Biochemist: Which surface of the target does this nanobody cover? The target is the glycine cleavage system H protein from Spirochaetota.

Target sequence: MSKIVEGLRYSKDHEWVRLEGDKAYVGITDHAQHELGEIVFVELPPLGERYGKGEEISTVESVKAASAILNPIEGVVSEANEDLDGSPELVNEDCYQHHLYVLQSYSKEDYESLLDAKLYEAYLASL

Starting nanobody: QVQLQESGGGLVQAGGSLRLSCAASGSISNILIMGWYRQAPGKQRELVAHSILNVGADYADSVKGRFTISRDNAKNTVYLQMNSLKPEDTAVYYCNAIDLTPDDELERYWGQGTQVTVSS

Modelled complex:
């Protein structure tokens, strides 16, 4: 029942990655935002820092729970989506249109190791 | 149609080991995930471990460090090495596979199950 967008790559921790040139946009999946419920706060990562794959980089808080965001691919944070500071519910409205942060100098190897849309769909079915 | 056949279950004392096998046969296209679930009497079926093609494995917290899933893609076979078994591991263990058909659809298949009994 969760929406999955073709052309993105997915982590087992329910983040998506979209590549646009030298930038990698990162957000949480429709599955993740459904599991969290109403999102009330997004802690955006600081700019200019390098994070490794699997490293805690951000936190998303809902009325039900707080969830750590584990960085899906190694890279340097070049942008954070400041719209989410005032309007975190945008992630609930359309999580694929509202990224959390952007990486540059990212690992292409890490990106290629992520799940494509069909494999992520199968992964969700296996949970 | 894909058929899954489990083997390797049995009775073992606590602290012991068993190795489960599950072979897939039939009209296989591209099996993306093979895994193991278990169901104890009076409980719901739960995921134990699964192997994701070209990505790796994932484990339930209750078995992490004791169980190891491995996959032989040439034989379409998945294995579950179960070490340091506890009475709480007693259950029917079911193999599961998710195949991607040529029509780009996911099809899920279950084995008939194999009993694992761990005595104290």
């Amino acid at each position: 029942m969760s929406k999955i967008v073709e052309g993105l790559r997915y982590s087992k921790d329910h983040e998506w990655v979209r590549l646009e040139g030298d930038k990698a946009y990162v957000g949480i999946t429709d599955h993740a935002q459904h599991e969290l419920g109403e999102i009330v706060f997004v802690e955006l990562p600081p700019l200019g820092e390098r994070y490794g794959k699997g490293e805690e980089i951000s936190t998303v808080e809902s009325v039900k729970a707080a969830s750590a965001i584990l960085n899906p691919i190694e890279g340097v944070v070049s942008e954070a989506n400041e719209d989410l500071d005032g309007s975190p519910e945008l992630v609930n409205e359309d999580c694929y249109q509202h990224h959390l942060y952007v990486l540059q100098s990212y690992s292409k190897e890490d990106y290629e190791s992520l799940l494509d849309a069909k494999l992520y769909e199968a992964y969700l079915a296996s949970l | 149609q894909v058929q899954l056949q489990e083997s390797g279950g049995g009775l073992v004392q606590a602290g012991g080991s068993l190795r489960l096998s599950c072979a897939a046969s039939g009209s296989i296209s591209n099996i993306l995930i093979m895994g193991w679930y278990r169901q104890a009497p009076g409980k719901q079926r739960e995921l134990v471990a699964h192997s994701i093609l070209n990505v790796g494995a994932d484990y339930a917290d209750s078995v992490k460090g004791r169980f190891t899933i491995s996959r032989d893609n040439a034989k379409n076979t998945v294995y579950l090495q179960m070490n340091s078994l506890k009475p709480e591991d007693t259950a029917v263990y079911y193999c599961n596979a998710i195949d991607l058909t040529p029509d780009d659809e996911l099809e899920r298949y279950w084995g008939q199950g194999t009993q694992v009994t761990v005595s104290s």

Structural biologist: Mainly the helical stretch at the target's C-terminus, from K118 to S126, along with nearby L115. Numbering runs sequentially along each chain, without an antibody scheme. All structures and binding changes here are computational predictions, not experimental observations.

Biochemist: What happens with L53D and D104Y in the starting nanobody?

Structural biologist: Computed binding goes up, making this the best design so far. Y104 keeps the backbone hydrogen bond to target K118 and now also packs against that lysine, as does binder L106. Position 53 only grazes target L119 with either side chain. An aromatic ring against the lysine's hydrocarbon stem could explain the gain, but the swaps are not separated. Both carry forward.

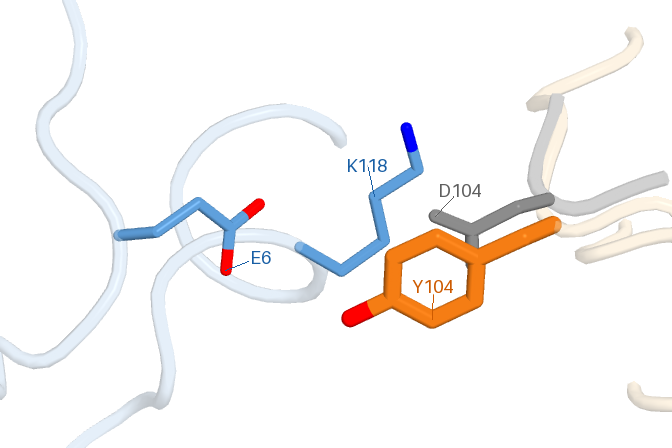
D104Y near target E6 and K118, with the old side chain gray, the new one orange and target residues blue. In every panel, a dashed line is a polar contact in that particular model; a bond that most other predictions lack is treated as absent in the text.

Biochemist: And adding A57M with I98L?

Structural biologist: That is predicted to be very damaging. Binder I98 rests on target A122, A125 and S126, while A57 hardly reaches target K12. The variant has no reliable placement on the target, so I cannot describe its contacts or blame either swap.

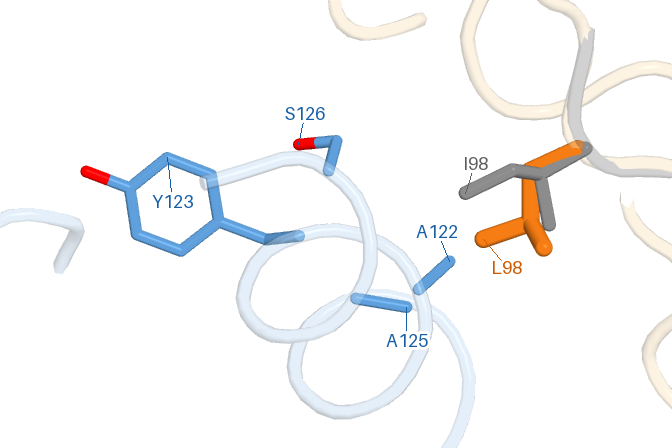
I98L laid onto the earlier pose, with target A122, Y123, A125 and S126.

Biochemist: What about I98V with Y104A?

Structural biologist: Computed binding goes down sharply, with no dependable pose. Both side chains shrink, which may cost packing against target A122, A125 and S126 at one site and target K118 at the other.

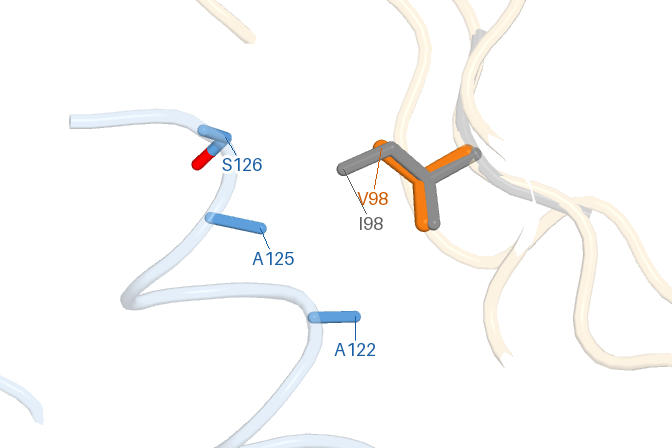
I98V superimposed on the earlier pose, beside target A122, A125 and S126.

Biochemist: How does the design with H50I and R108L fare?

Structural biologist: Computed binding goes down. Binder H50 lies against target Y123 and hydrogen-bonds to S126, while binder R108 hydrogen-bonds to the backbone of target A125. Neither new side chain can form such bonds, and the nanobody sits differently, with I50 on target K118 and A122 and L108 on target L119. The polar contacts may help set its position along the helix.

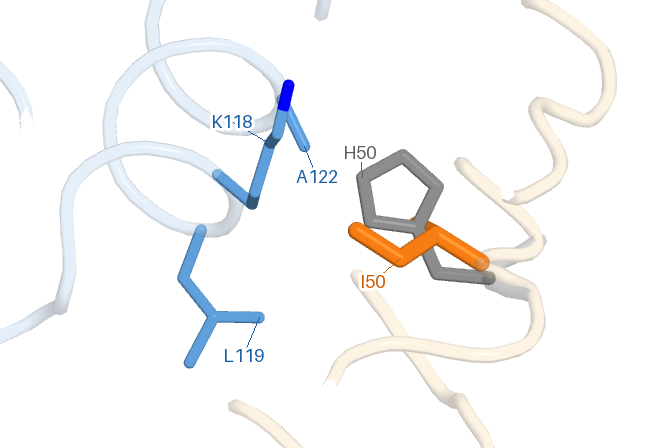
H50I with the old binder laid onto the new pose, showing target K118, L119 and A122.

Biochemist: What does R108M do alone?

Structural biologist: It is predicted to be strongly damaging. Methionine packs against target A125, but the hydrogen bond to that residue's backbone is gone. Carbonyls at the end of a helix often lack partners, so a donor like arginine probably suits this spot better than a nonpolar chain.

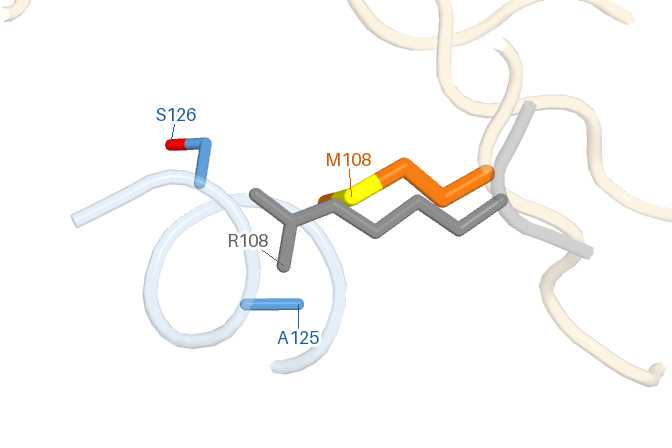
R108M beside target A125 and S126.

Biochemist: And D58P, in CDR2?

Structural biologist: Computed binding falls steeply. In the best design so far, D58 forms a salt bridge with target K12, a loop residue. The variant's pose is uncertain, but proline removes the charge and restricts the backbone, and either could matter.

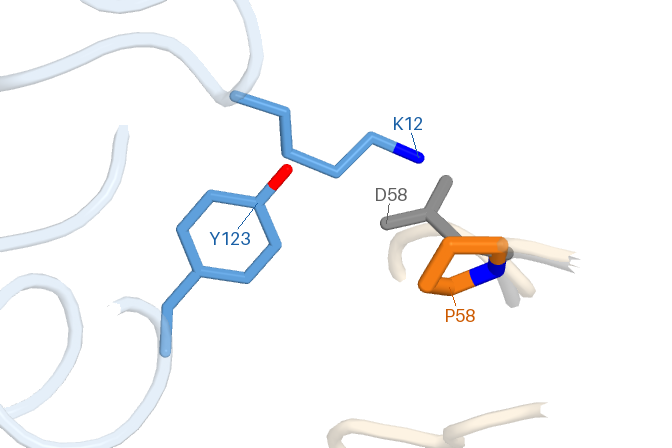
D58P laid onto the earlier pose, with target K12 and Y123.

Biochemist: Suppose CDR3 takes Y104S and L106T.

Structural biologist: The pair is predicted to be highly damaging. Y104 and L106 both lean on target K118, and L106 also covers target E121 and A122. No trustworthy pose emerges, though short polar side chains would plausibly cover less of this part of the helix.

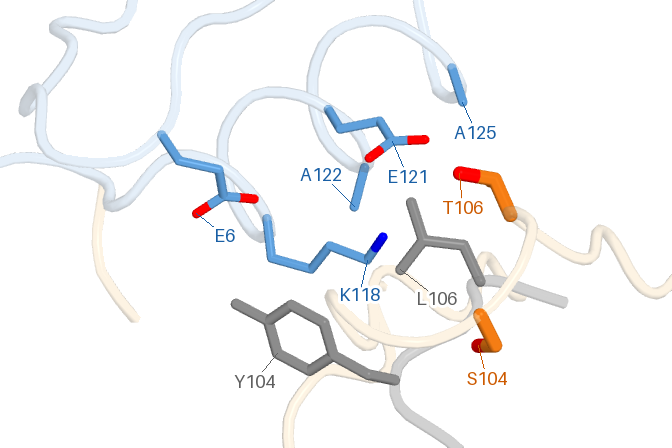
L106T and Y104S overlaid on the earlier pose, with target E6, K118, E121, A122 and A125.

Biochemist: What comes of L32A with L106F?

Structural biologist: A large drop in computed binding. Binder L32 contacts target L119 and A122, and L106 meets that same target alanine. Trimming one leucine might leave a gap, and enlarging the other might crowd the helix, but the model cannot place this design well enough to tell.

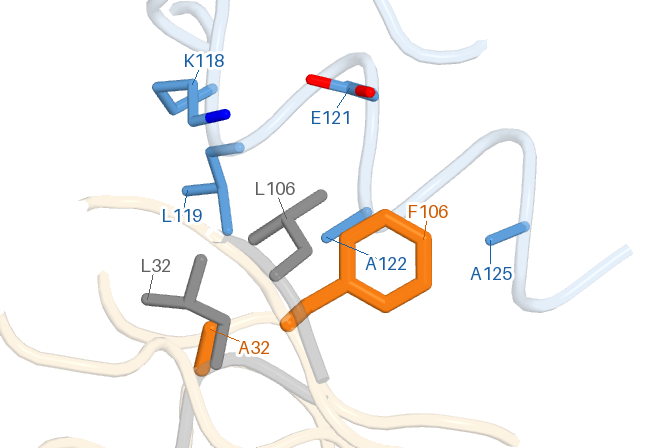
L106F and L32A with target K118, L119, E121, A122 and A125.

Biochemist: How about D53F?

Structural biologist: Computed binding goes far down, and the pose becomes unreliable. D53 only brushes target L119, so its contacts do not explain the result.

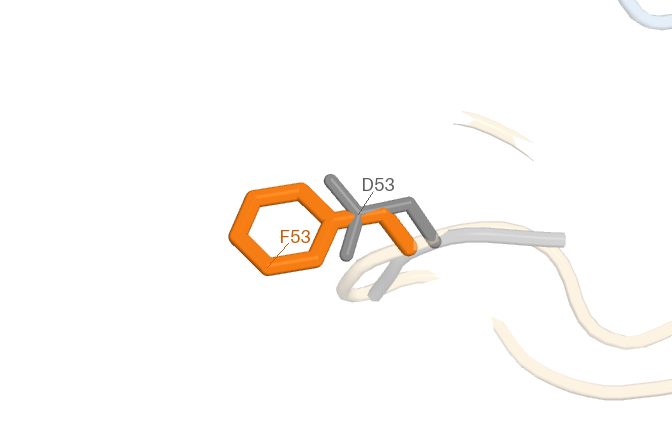
D53F, with no target residue close enough to be drawn.

Biochemist: And L106Q together with R108M?

Structural biologist: That combination is predicted to be severely damaging, with no clear binding arrangement. It puts a polar amide where leucine meets target K118, E121 and A122, and removes the donor to target A125. R108M alone already causes a large predicted loss, so this says little about glutamine.

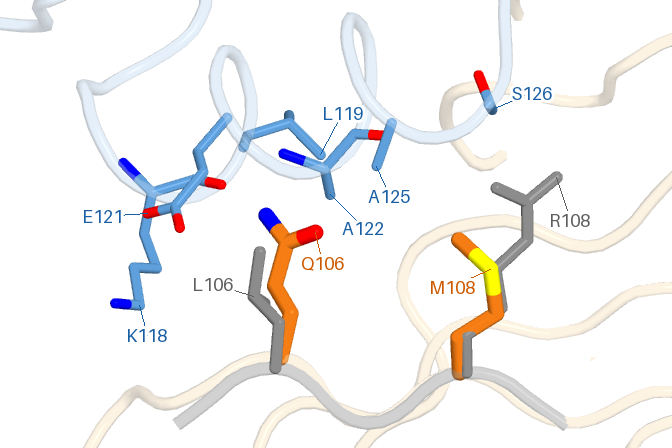
L106Q and R108M laid onto the earlier pose, with target K118, E121, A122, A125 and S126.

Biochemist: What does V55H do?

Structural biologist: It is predicted to be advantageous. Valine simply packs against target K12 and L115. H55 keeps the L115 contact, reaches target L119, and hydrogen-bonds to the backbone of target S113 and L114, while its own backbone bonds to K12. Histidine offers both a flat packing surface and polar nitrogens, which seems to suit a patch where exposed backbone adjoins leucines. The best design so far now carries L53D, V55H and D104Y.

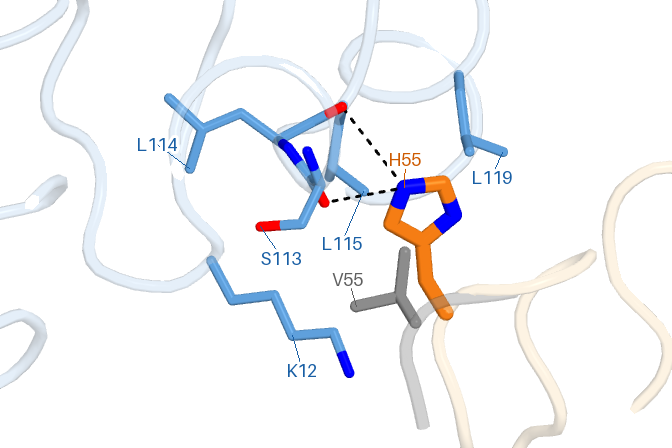
V55H among target K12, S113, L114, L115 and L119.

Biochemist: From there, what about Y104D and R108N?

Structural biologist: Computed binding drops a long way, leaving no credible pose. Position 104 returns to its starting aspartate, giving up the ring that lies against target K118. Asparagine can donate a hydrogen bond, but may be too short to reach target A125 as arginine does.

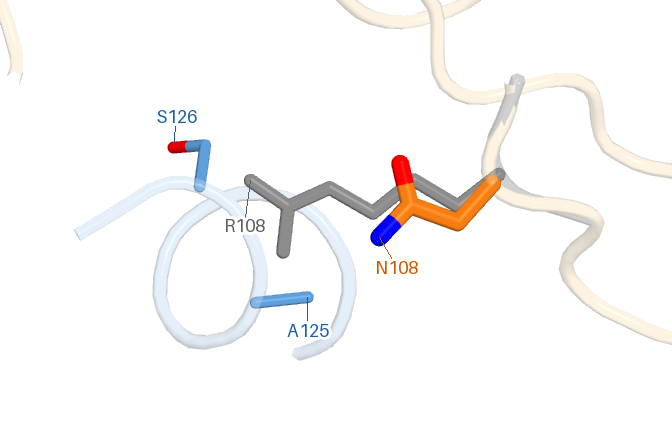
R108N superimposed on the earlier pose, near target A125 and S126.

Biochemist: What if two histidines change, with H50Q and H55F?

Structural biologist: The design is predicted to suffer a large loss of binding. Phenylalanine lacks the nitrogens for bonding to the backbone of target S113 and L114, and glutamine lacks the ring that H50 sets against target Y123. Either could contribute, though the new contacts cannot be assigned.

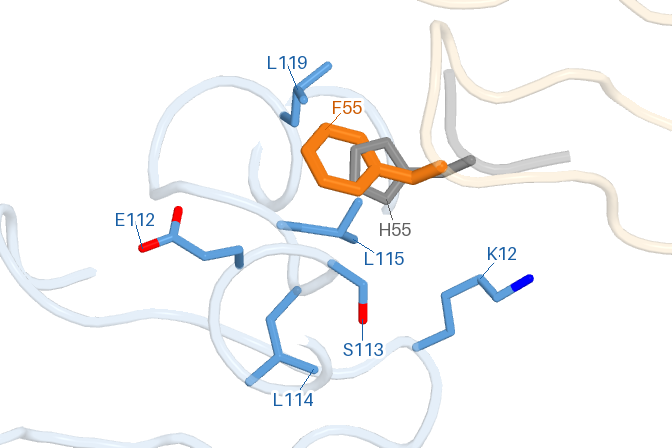
H55F with target K12, E112, S113, L114, L115 and L119.

Biochemist: And L100F with R108L?

Structural biologist: Together they are predicted to be very damaging, and the pose is unresolved. L100 touches target K118, and whether phenylalanine fits there remains open. Leucine at 108 cannot supply the hydrogen bond to target A125, which might be enough to explain the loss.

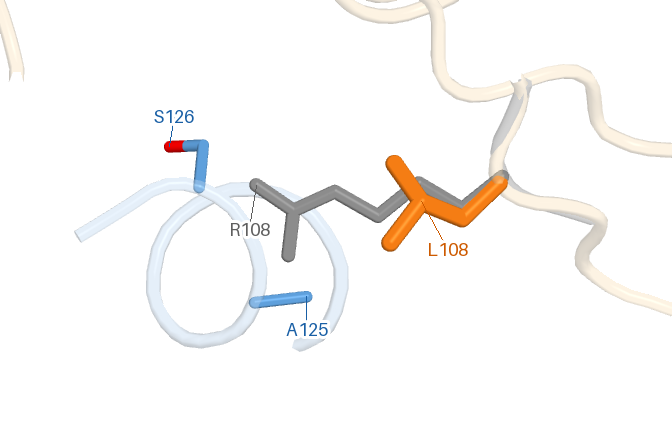
R108L laid onto the earlier pose, beside target A125 and S126.

Biochemist: What about R108I by itself?

Structural biologist: Computed binding again goes down heavily, with no convincing placement. Isoleucine, like methionine, has no side-chain donor for the backbone of target A125. Two separate single swaps now suggest that hydrophobic bulk cannot stand in for this arginine.

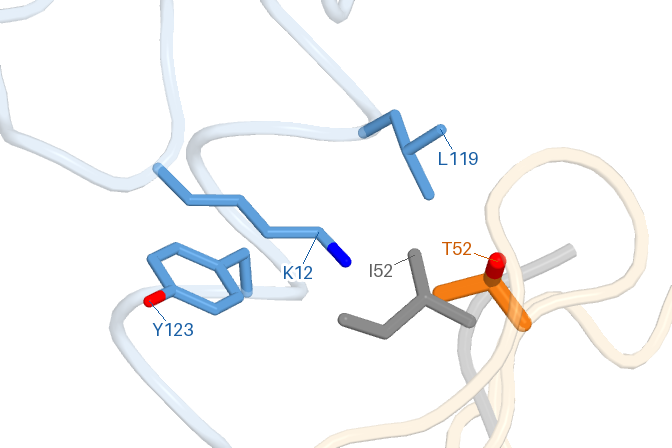
I52T laid onto the earlier pose, with target K12, L119 and Y123.

Biochemist: How does I52T alone compare with R108I?

Structural biologist: I52T is also predicted to be strongly damaging relative to the best design so far. Binder I52 nestles against target K12, L119 and Y123. Threonine keeps the branching but is smaller and polar, probably a poor match for this largely hydrophobic patch. As with R108I, the pose is uncertain, and neither swap is kept.

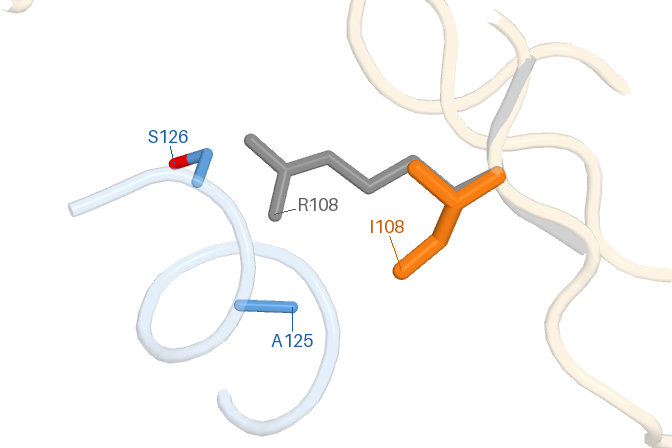
R108I overlaid on the earlier pose, with target A125 and S126.

Biochemist: What happens with L32S and I52L?

Structural biologist: Computed binding falls sharply. Both original side chains touch target L119, with L32 also on target A122 and I52 on target K12 and Y123. Serine would remove much of the nonpolar surface at 32, whereas leucine only reshapes it at 52. With no reliable pose, that is just a reason to suspect L32S.

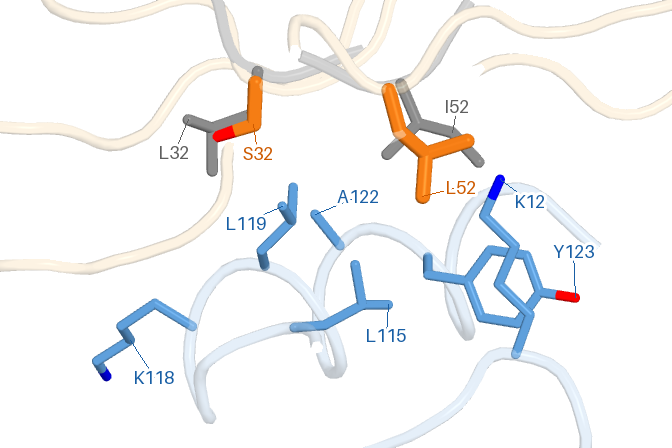
I52L and L32S with target K12, L115, K118, L119, A122 and Y123.

Biochemist: And I52L with I98F?

Structural biologist: This pair is predicted to be advantageous, and both swaps are kept. L52 holds on to target L119 and Y123 while trading K12 for L115. F98 covers target A122, A125 and S126, as isoleucine does, and those small side chains may leave room for a broad ring. Nearby, binder L32 gains target K118, binder I33 exchanges target S126 for L119, and binder L106 loses target K118. Neither swap can take sole credit, but L52 is evidently tolerated in this setting.

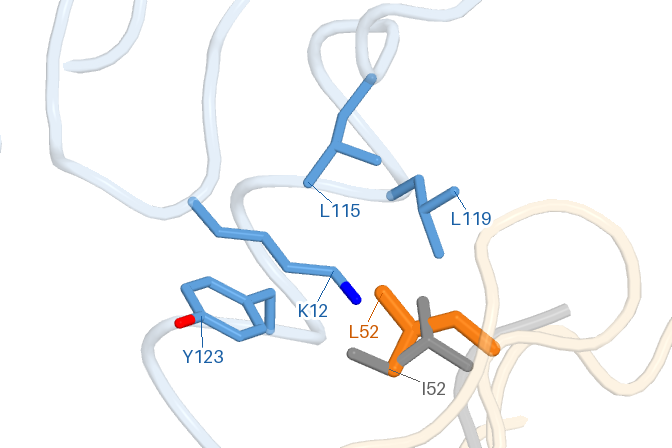
I52L beside target K12, L115, L119 and Y123.

Biochemist: Which design is best overall?

Structural biologist: That one, carrying I52L, L53D, V55H, I98F and D104Y. Its computed binding is far above that of the start, and its interface is predicted with confidence.

Final nanobody: QVQLQESGGGLVQAGGSLRLSCAASGSISNILIMGWYRQAPGKQRELVAHSLDNHGADYADSVKGRFTISRDNAKNTVYLQMNSLKPEDTAVYYCNAFDLTPDYELERYWGQGTQVTVSS

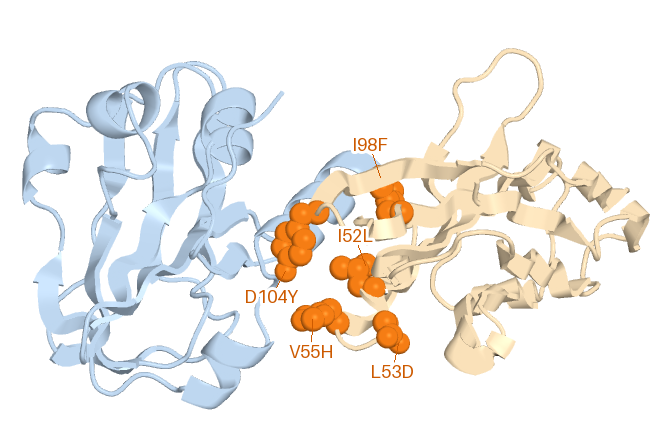
The whole final complex, with the target pale blue, the binder pale orange and side chains that differ from the start as orange spheres.

Biochemist: So what does this target want from a binder?

Structural biologist: The predictions favor hydrophobic cover over its C-terminal helix. Binder L32, I33 and L52 gather around target L119, with the latter two also on Y123. Binder F98 lies over target A122, A125 and S126, and binder L106 over E121 and A122. Target K118 receives packing from binder L32 and L100 and a backbone hydrogen bond from Y104.

Around that core, they favor specific polar partners: histidine at 55 for the target backbone near S113, aspartate at 58 for target K12, and arginine at 108 for the backbone of target A125. Binder H50 and Y37 both hydrogen-bond to target S126.

Single swaps argue against nonpolar replacements at 108, threonine at 52, proline at 58 and, for unclear reasons, phenylalanine at 53. The predictions also disfavor shrinking binder positions 32, 98, 104 and 106 or replacing H50, though that evidence comes only from paired swaps.